The starting design is a nanobody that the modelling cannot place with confidence on its target, a bacterial Activator of Hsp90 ATPase homologue 1/2-like C-terminal domain-containing protein.

Target sequence: MNHANWSAFTKRIPVKSTVEKIYRAWGTQEGLEKWFLRSAVFITTEKKQRERTSFIQKGDTFTWHWHGYSDSVFEKREVISANGKDQIQFTFSGGCLVTVTALPVGDITICELKQENIPSDDNPNTNLYVGCGEGWTFYLANLKSYLEGGLDLRNKDVTITKVINS

Starting nanobody: QVQLVESGGGVVQPGRSLRLSCAASGFTLSDYYMGWYRQAPGKQRELVALIDSDDGSTNYADSVKGRFTISRDNSKNTMYLQMNSLKPEDTAVYYCAAFLKIEFGFIMLHWGQGTQVTVSS

A model of the two together, with the target as the first chain:
């Protein structure tokens, strides 16, 4: 086996939806809260809260909270780029860089997520390559479910623990 | 807001000891895997020591085993790193880290701002 690159991974999921709908699902507070986050507030470079339905912009900062977890579980990071069309890049857990690209292929769209700059860590309890890989796989499946008219797969009951969910 | 504040760094001679502290606020330290990482100039940040949120079991990098001890005091919401028999290669900025390993899902990682440890002869 060749030496594996543990500093980055790519996940791809086909969605029966449009580039525009996928971009909106990632690029607005309202969109993110439908499939990914309990709270996805964005603050502009002018220190104002961005409106829920407005597209995020480069330099926005965010504090994200997930369903099923208390407010002590969060990400506080920054939007690196957002082109208004098909690609968003943001910083994430541990200082990683995440790039999301919507790629049309015939009558479907591929949502592609790349996470890179993953810290080197051999411990299974702290390894972001494995942990974030599992997390993104679940949430990309939920994005597909949401955009194709399916069920929200997230556990929102804080009393149910130790399950697949964020 | 969640904060991790390191203290206890400084300049010491080889063979001496230092004790680092990491005071946590905005969350309960015992709910997290807690650890110490360090970053030497021009190198990637590396794991030094971890303490498990559930049973308090510890894990150490090979380079520090037998010399460093991680511990926590849940009543003070504080984690410690006792560093004995310090060597010049231990020179680095030391960071406190908190991980929530979401079972069957994401890992959330928060860093402190770091404290400098310099071991010089």
């Amino acid at each position: 086996m060749n030496h594996a690159n543990w500093s980055a991974f790519t996940k791809r999921i086909p969605v029966k939806s449009t580039v525009e709908k996928i971009y909106r699902a990632w690029g607005t507070q309202e969109g993110l809260e439908k499939w990914f986050l309990r709270s996805a507030v964005f603050i502009t470079t002018e220190k104002k809260q961005r409106e829920r339905t407005s597209f995020i912009q480069k330099g926005d900062t965010f504090t994200w909270h997930w369903h099923g977890y208390s407010d002590s579980v969060f990400e506080k990071r920054e939007v690196i780029s957002a082109n208004g069309k098909d690609q968003i890049q943001f910083t994430f857990s541990g200082g990683c860089l995440v790039t999301v690209t919507a790629l049309p292929v015939g009558d479907i769209t591929i949502c592609e997520l790349k996470q890179e700059n993953i810290p080197s860590d051999d411990n299974p309890n702290t390894n972001l390559y494995v942990g974030c890989g599992e997390g993104w796989t679940f949430y990309l499946a939920n994005l597909k479910s949401y955009l194709e008219g399916g069920l929200d797969l997230r556990n929102k009951d804080v009393t149910i623990t130790k399950v697949i969910n964020s | 807001q969640v904060q991790l504040v390191e203290s206890g760094g400084g300049v010491v001679q080889p063979g001496r000891s230092l004790r680092l502290s990491c005071a946590a606020s905005g969350f309960t330290l015992s709910d997290y895997y807690m650890g110490w990482y360090r970053q030497a100039p021009g190198k990637q940040r590396e794991l030094v020591a971890l303490i498990d949120s559930d049973d308090g079991s510890t894990n150490y990098a090979d380079s520090v085993k037998g010399r460093f001890t991680i511990s926590r005091d849940n009543s003070k919401n504080t984690m410690y790193l006792q560093m004995n028999s310090l060597k010049p290669e231990d020179t680095a900025v030391y960071y406190c880290a908190a991980f929530l390993k979401i079972e069957f899902g994401f890992i959330m990682l928060h860093w402190g701002q770091g404290t400098q440890v310099t071991v010089s002869s």

All structures here are computer models, and every effect on binding is predicted from them, not measured. Residues are numbered sequentially along each chain, without an antibody numbering scheme. Mutations are always in the binder, and each variant builds on the best design so far.

What does F104Y/I107Y, placing two tyrosines in CDR3, do?

Result: Predicted binding is about the same, so the starting design stays. Neither version settles into a reliable pose, leaving no contacts to compare.

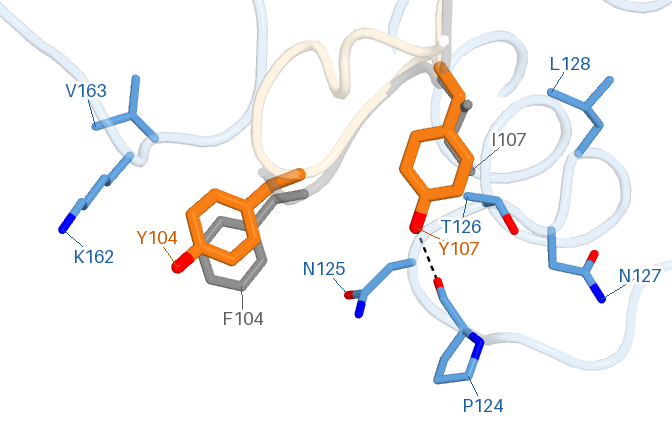
F104Y/I107Y near target P124 to L128, K162 and V163, with old side chains gray, new ones orange and target residues blue. Throughout, dashed lines are the polar contacts of just the one model drawn; the text counts only contacts that most of the models share.

How does L50M/I102A, in CDR2 and CDR3, compare?

Result: It is roughly level by the score and is not kept. M50 rests on target T126 and A102 grazes target Y69, but the start offers no dependable pose for comparison.

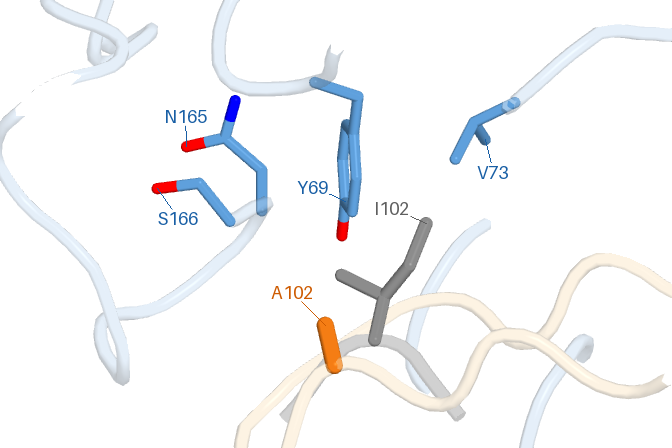
I102A with target Y69, V73, N165 and S166.

What happens with F104S in CDR3?

Result: The predicted gain is large, making this the best design so far. The previously unplaced binder now docks, with a backbone-to-backbone hydrogen bond between its S104 and G135 in a target helix. Since that bond needs no hydroxyl, the likely benefit is that removing the ring lets the loop approach.

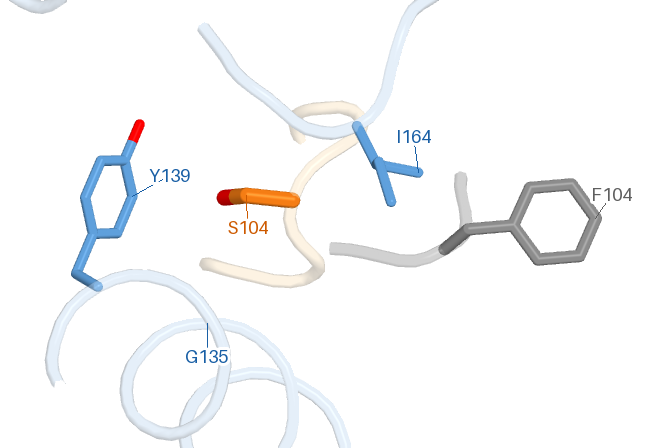
F104S, with the old binder laid onto the new pose, beside target G135, Y139 and I164.

And S104N at the same position?

Result: Expected affinity hardly changes, and serine stays. N104 keeps the bond to target G135 and adds packing and a hydrogen bond with target Y139. Losses nearby may offset this: binder I102 leaves target W66, and binder F106 loses its backbone bond to target G131.

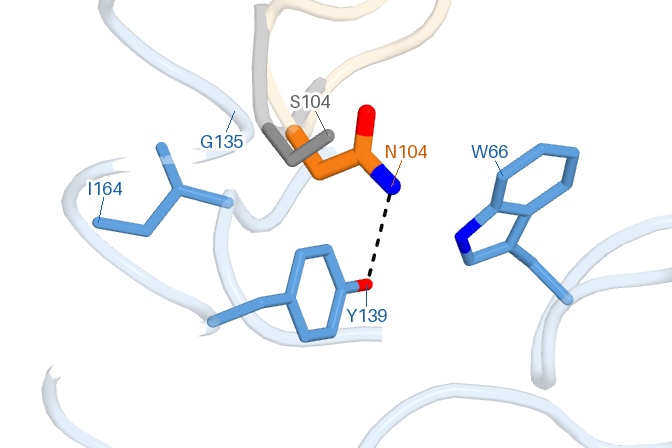
S104N with target W66, G135, Y139 and I164.

What does an acidic side chain do in M108D?

Result: This CDR3 mutation is inferior by the score. Methionine lies against target W66 and the strand residue E75, whereas aspartate touches target V73 and hydrogen-bonds to the F74 backbone. Binder F106 and W111 also lose hydrogen bonds, so the new contacts apparently cannot repay the cost.

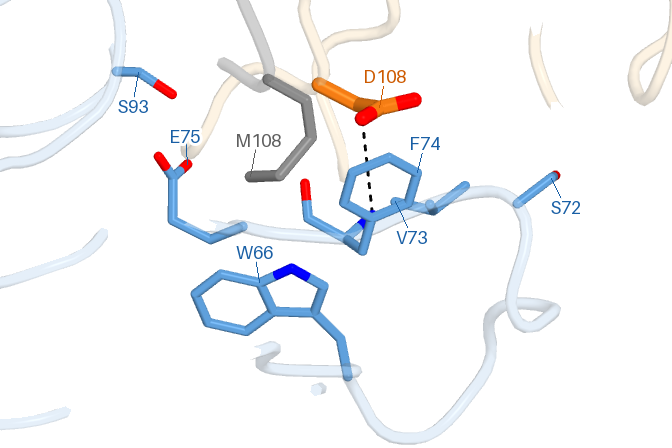
M108D with target W66, S72 to E75 and S93.

How does H110M, further along CDR3, fare?

Result: It is expected to reduce affinity. Histidine sits against target F74, while methionine finds no lasting partner. A flat ring probably suits that aromatic neighbour better than a flexible chain.

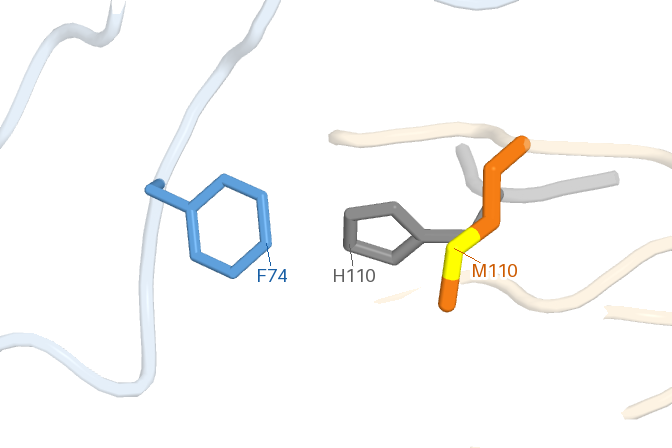
H110M beside target F74.

What about the short, branched side chain of M108T?

Result: This is a predicted loss. Threonine still meets target W66 but no longer E75. Both shorter replacements give up that contact, suggesting that methionine's reach matters.

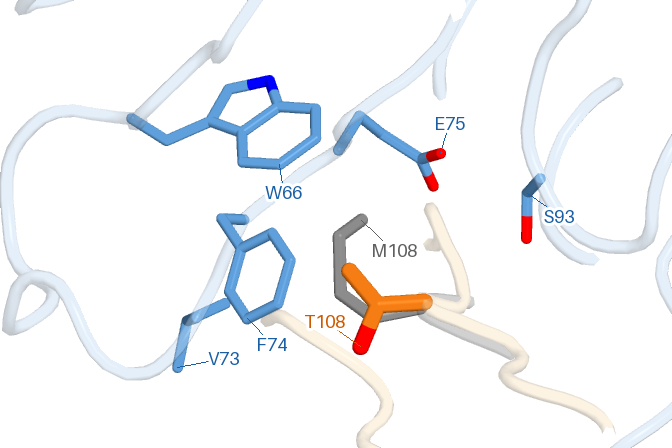
M108T with target W66, V73 to E75 and S93.

What follows from K101D, a charge reversal in CDR3?

Result: The variant is far inferior by the score. Lysine only brushes target P124, N125 and E134, yet with aspartate the pose becomes uncertain. Repulsion from E134 is plausible, though such light contacts do not explain so large an effect.

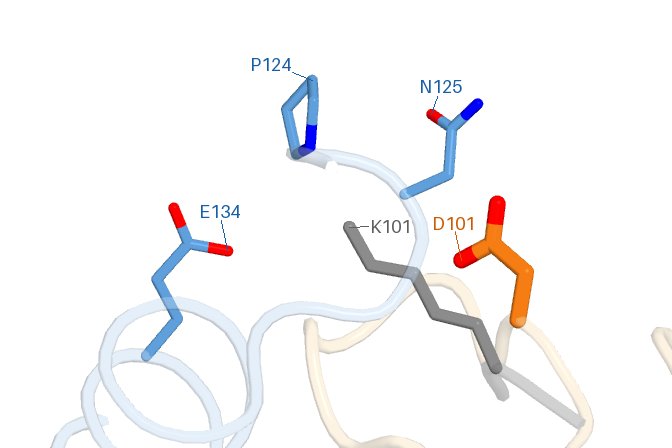
K101D with target P124, N125 and E134.

How does the CDR3 pair F99H/I102L perform?

Result: It is superior by the score, and both mutations carry forward. H99 lies on target T126 as phenylalanine did. L102 keeps isoleucine's contacts with target W66 and Y69 and adds V73, while framework Q44 gains packing on target P119 and S120. Leucine may fit the hydrophobic patch better, but neither mutation is tested alone.

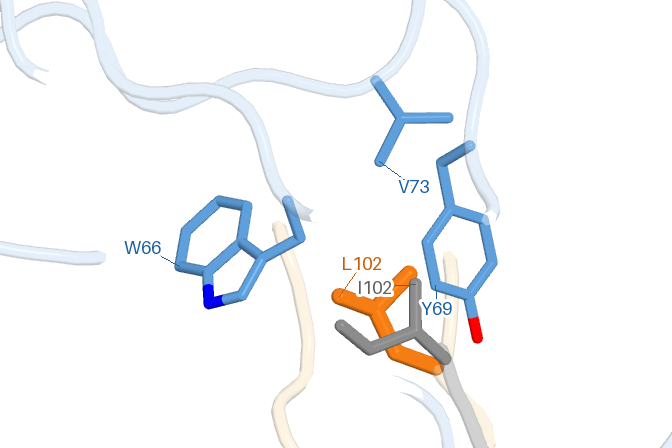
I102L with target W66, Y69 and V73.

What does a larger side chain do in L102F?

Result: A predicted loss follows. Phenylalanine retains target W66, Y69 and V73 and also reaches S166. The contacts do not account for the loss, although the rigid ring may fit less comfortably.

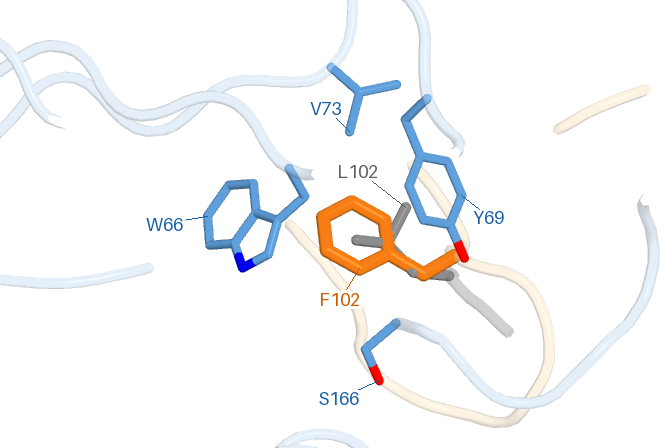
L102F with target W66, Y69, V73 and S166.

What is the effect of L100V/G105S in CDR3?

Result: The pair is expected to reduce affinity sharply. V100 preserves leucine's contact with target V73. G105 only skims the target helix, whereas S105 presses on and hydrogen-bonds to its E134. Binder S104 and F106 lose their backbone bonds to that helix, so serine may push the loop away, though the valine could contribute.

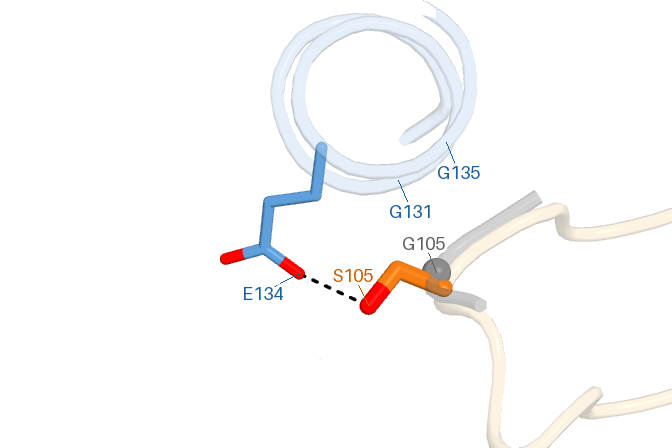
G105S with target G131, E134 and G135.

Where does Y32T/L109Q, in CDR1 and CDR3, rank?

Result: It is inferior by the score. Binder Y32 grazes target S72, and threonine has no stable contact. Binder L109 packs against target G94 and L128, its backbone bonding to R77, S93 and G94, while glutamine makes only glancing contact. Losing this anchor seems the likelier cause, but the two effects are not separated.

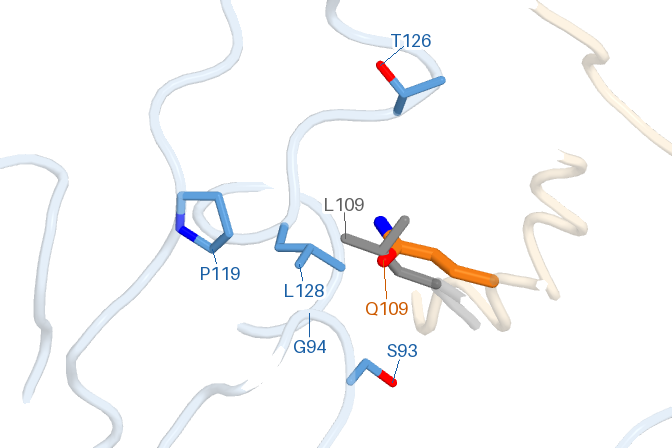
L109Q with target S93, G94, P119, T126 and L128.

What does a smaller side chain do in L102V?

Result: The predicted loss is large. Valine keeps target Y69 but loses W66 and V73, and the backbone bonds from binder S104 and F106 to the helix disappear. With phenylalanine also inferior, this patch appears to prefer leucine's intermediate size.

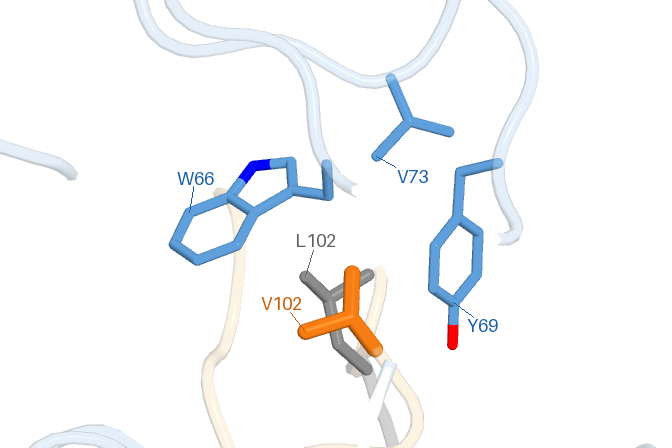
L102V with target W66, Y69 and V73.

How does I107F in CDR3 compare?

Result: Expected affinity falls steeply. Phenylalanine retains isoleucine's backbone bond to target S93 and its packing on T126, N127, L128 and G131, and adds N125. These contacts leave the drop unexplained: touching more residues need not mean fitting better.

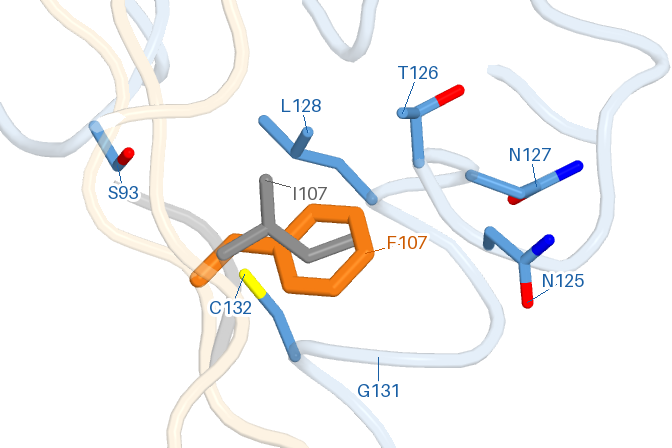
I107F with target S93, N125 to L128, G131 and C132.

What comes of S104Y?

Result: It is far inferior by the score. Tyrosine leans on target I164 but gives up the backbone bond to G135, and binder L102 loses target W66. Together with the phenylalanine and asparagine results, this suggests room for a compact side chain but not an aromatic ring.

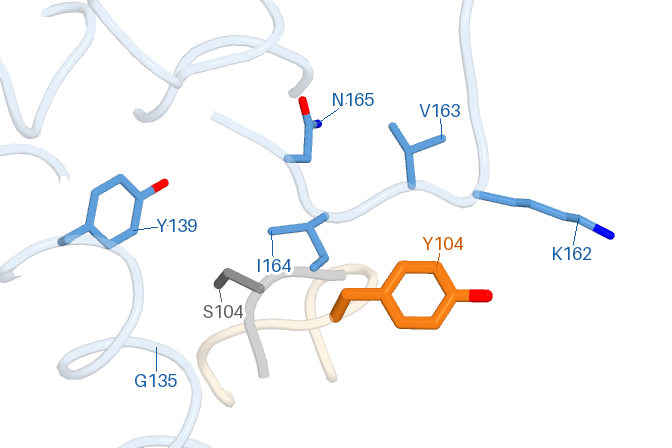
S104Y with target G135, Y139 and K162 to N165.

What does N59S/H99I, in CDR2 and CDR3, change?

Result: It is expected to enhance affinity and becomes the best design so far. Either residue at binder position 59 only brushes target N123. I99 replaces histidine against target T126, perhaps suiting its methyl group. Binder Y37 and K101 gain packing on target D121 and N125 respectively, while binder I107 loses target N127. The credit belongs to the pair.

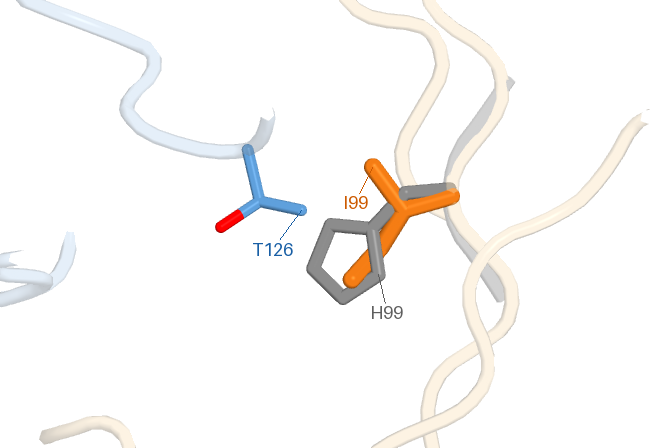
H99I beside target T126.

How does E103S/F106Y, in the middle of CDR3, fare?

Result: It brings a large predicted loss. S103 keeps the backbone bond to target Y69 but trades glutamate's packing on K162 and V163 for hydrogen bonds to the V163 and S166 backbones. Y106 fills the same largely aromatic pocket as phenylalanine, adding hydrogen bonds to target W136 and G131. Burying a hydroxyl may be costly, as may removing a negative charge near target K162.

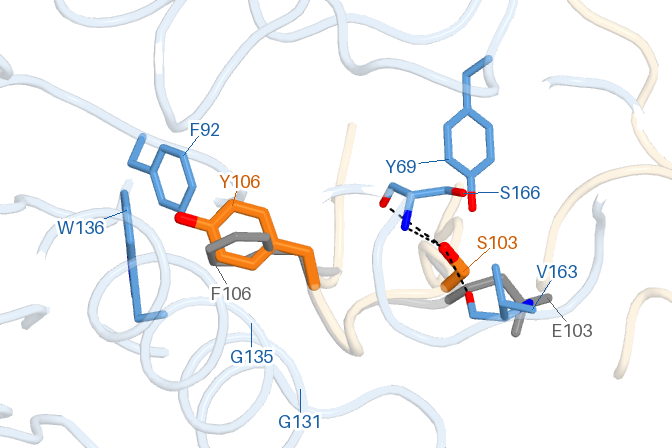
E103S/F106Y with target Y69, F92, G131, G135, W136, V163 and S166.

The best design overall is N59S/F99I/I102L/F104S relative to the start. It is far superior by the score and has a confidently modelled interface.

Final nanobody: QVQLVESGGGVVQPGRSLRLSCAASGFTLSDYYMGWYRQAPGKQRELVALIDSDDGSTSYADSVKGRFTISRDNSKNTMYLQMNSLKPEDTAVYYCAAILKLESGFIMLHWGQGTQVTVSS

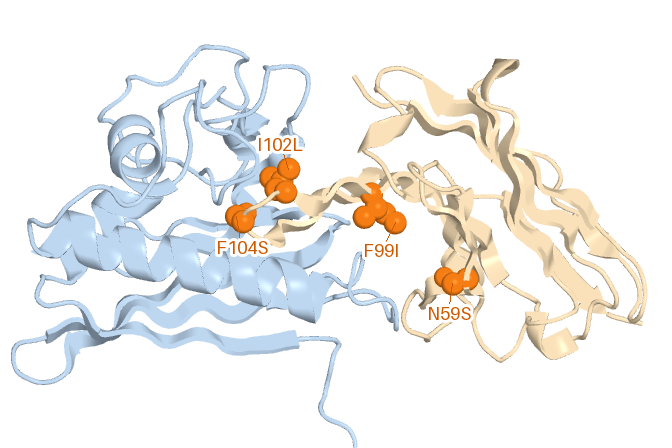
The whole final complex, with the target pale blue, the binder pale orange and side chains that differ from the start as orange spheres.

What does this target want from a binder?

The predictions favor a mostly hydrophobic CDR3 whose backbone can hydrogen-bond to the target. Binder F106 occupies the pocket formed by target F36, W66, F92, C132, G135, W136 and Y139. The backbones of binder E103, S104, I107 and L109 secure the loop to target Y69, G135, S93 and G94. Outside CDR3, binder Y33, Y37, Q44, R45, L47, L50 and W111 hold the target loop from I118 to T126.

In the binder, the favored side chains are compact serine or asparagine at 104, medium-sized aliphatic leucine at 102 and isoleucine at 107, lysine at 101, long methionine at 108 and histidine's ring at 110. Paired mutations give less direct support to I99 with S59, and to keeping E103, G105, F106 and L109.

The predictions disfavor aromatic rings at 102, 104 and 107, shortened side chains at 102 and 108, and aspartate at 101. Added side-chain contacts seldom seem to compensate for disturbing the loop's backbone bonds.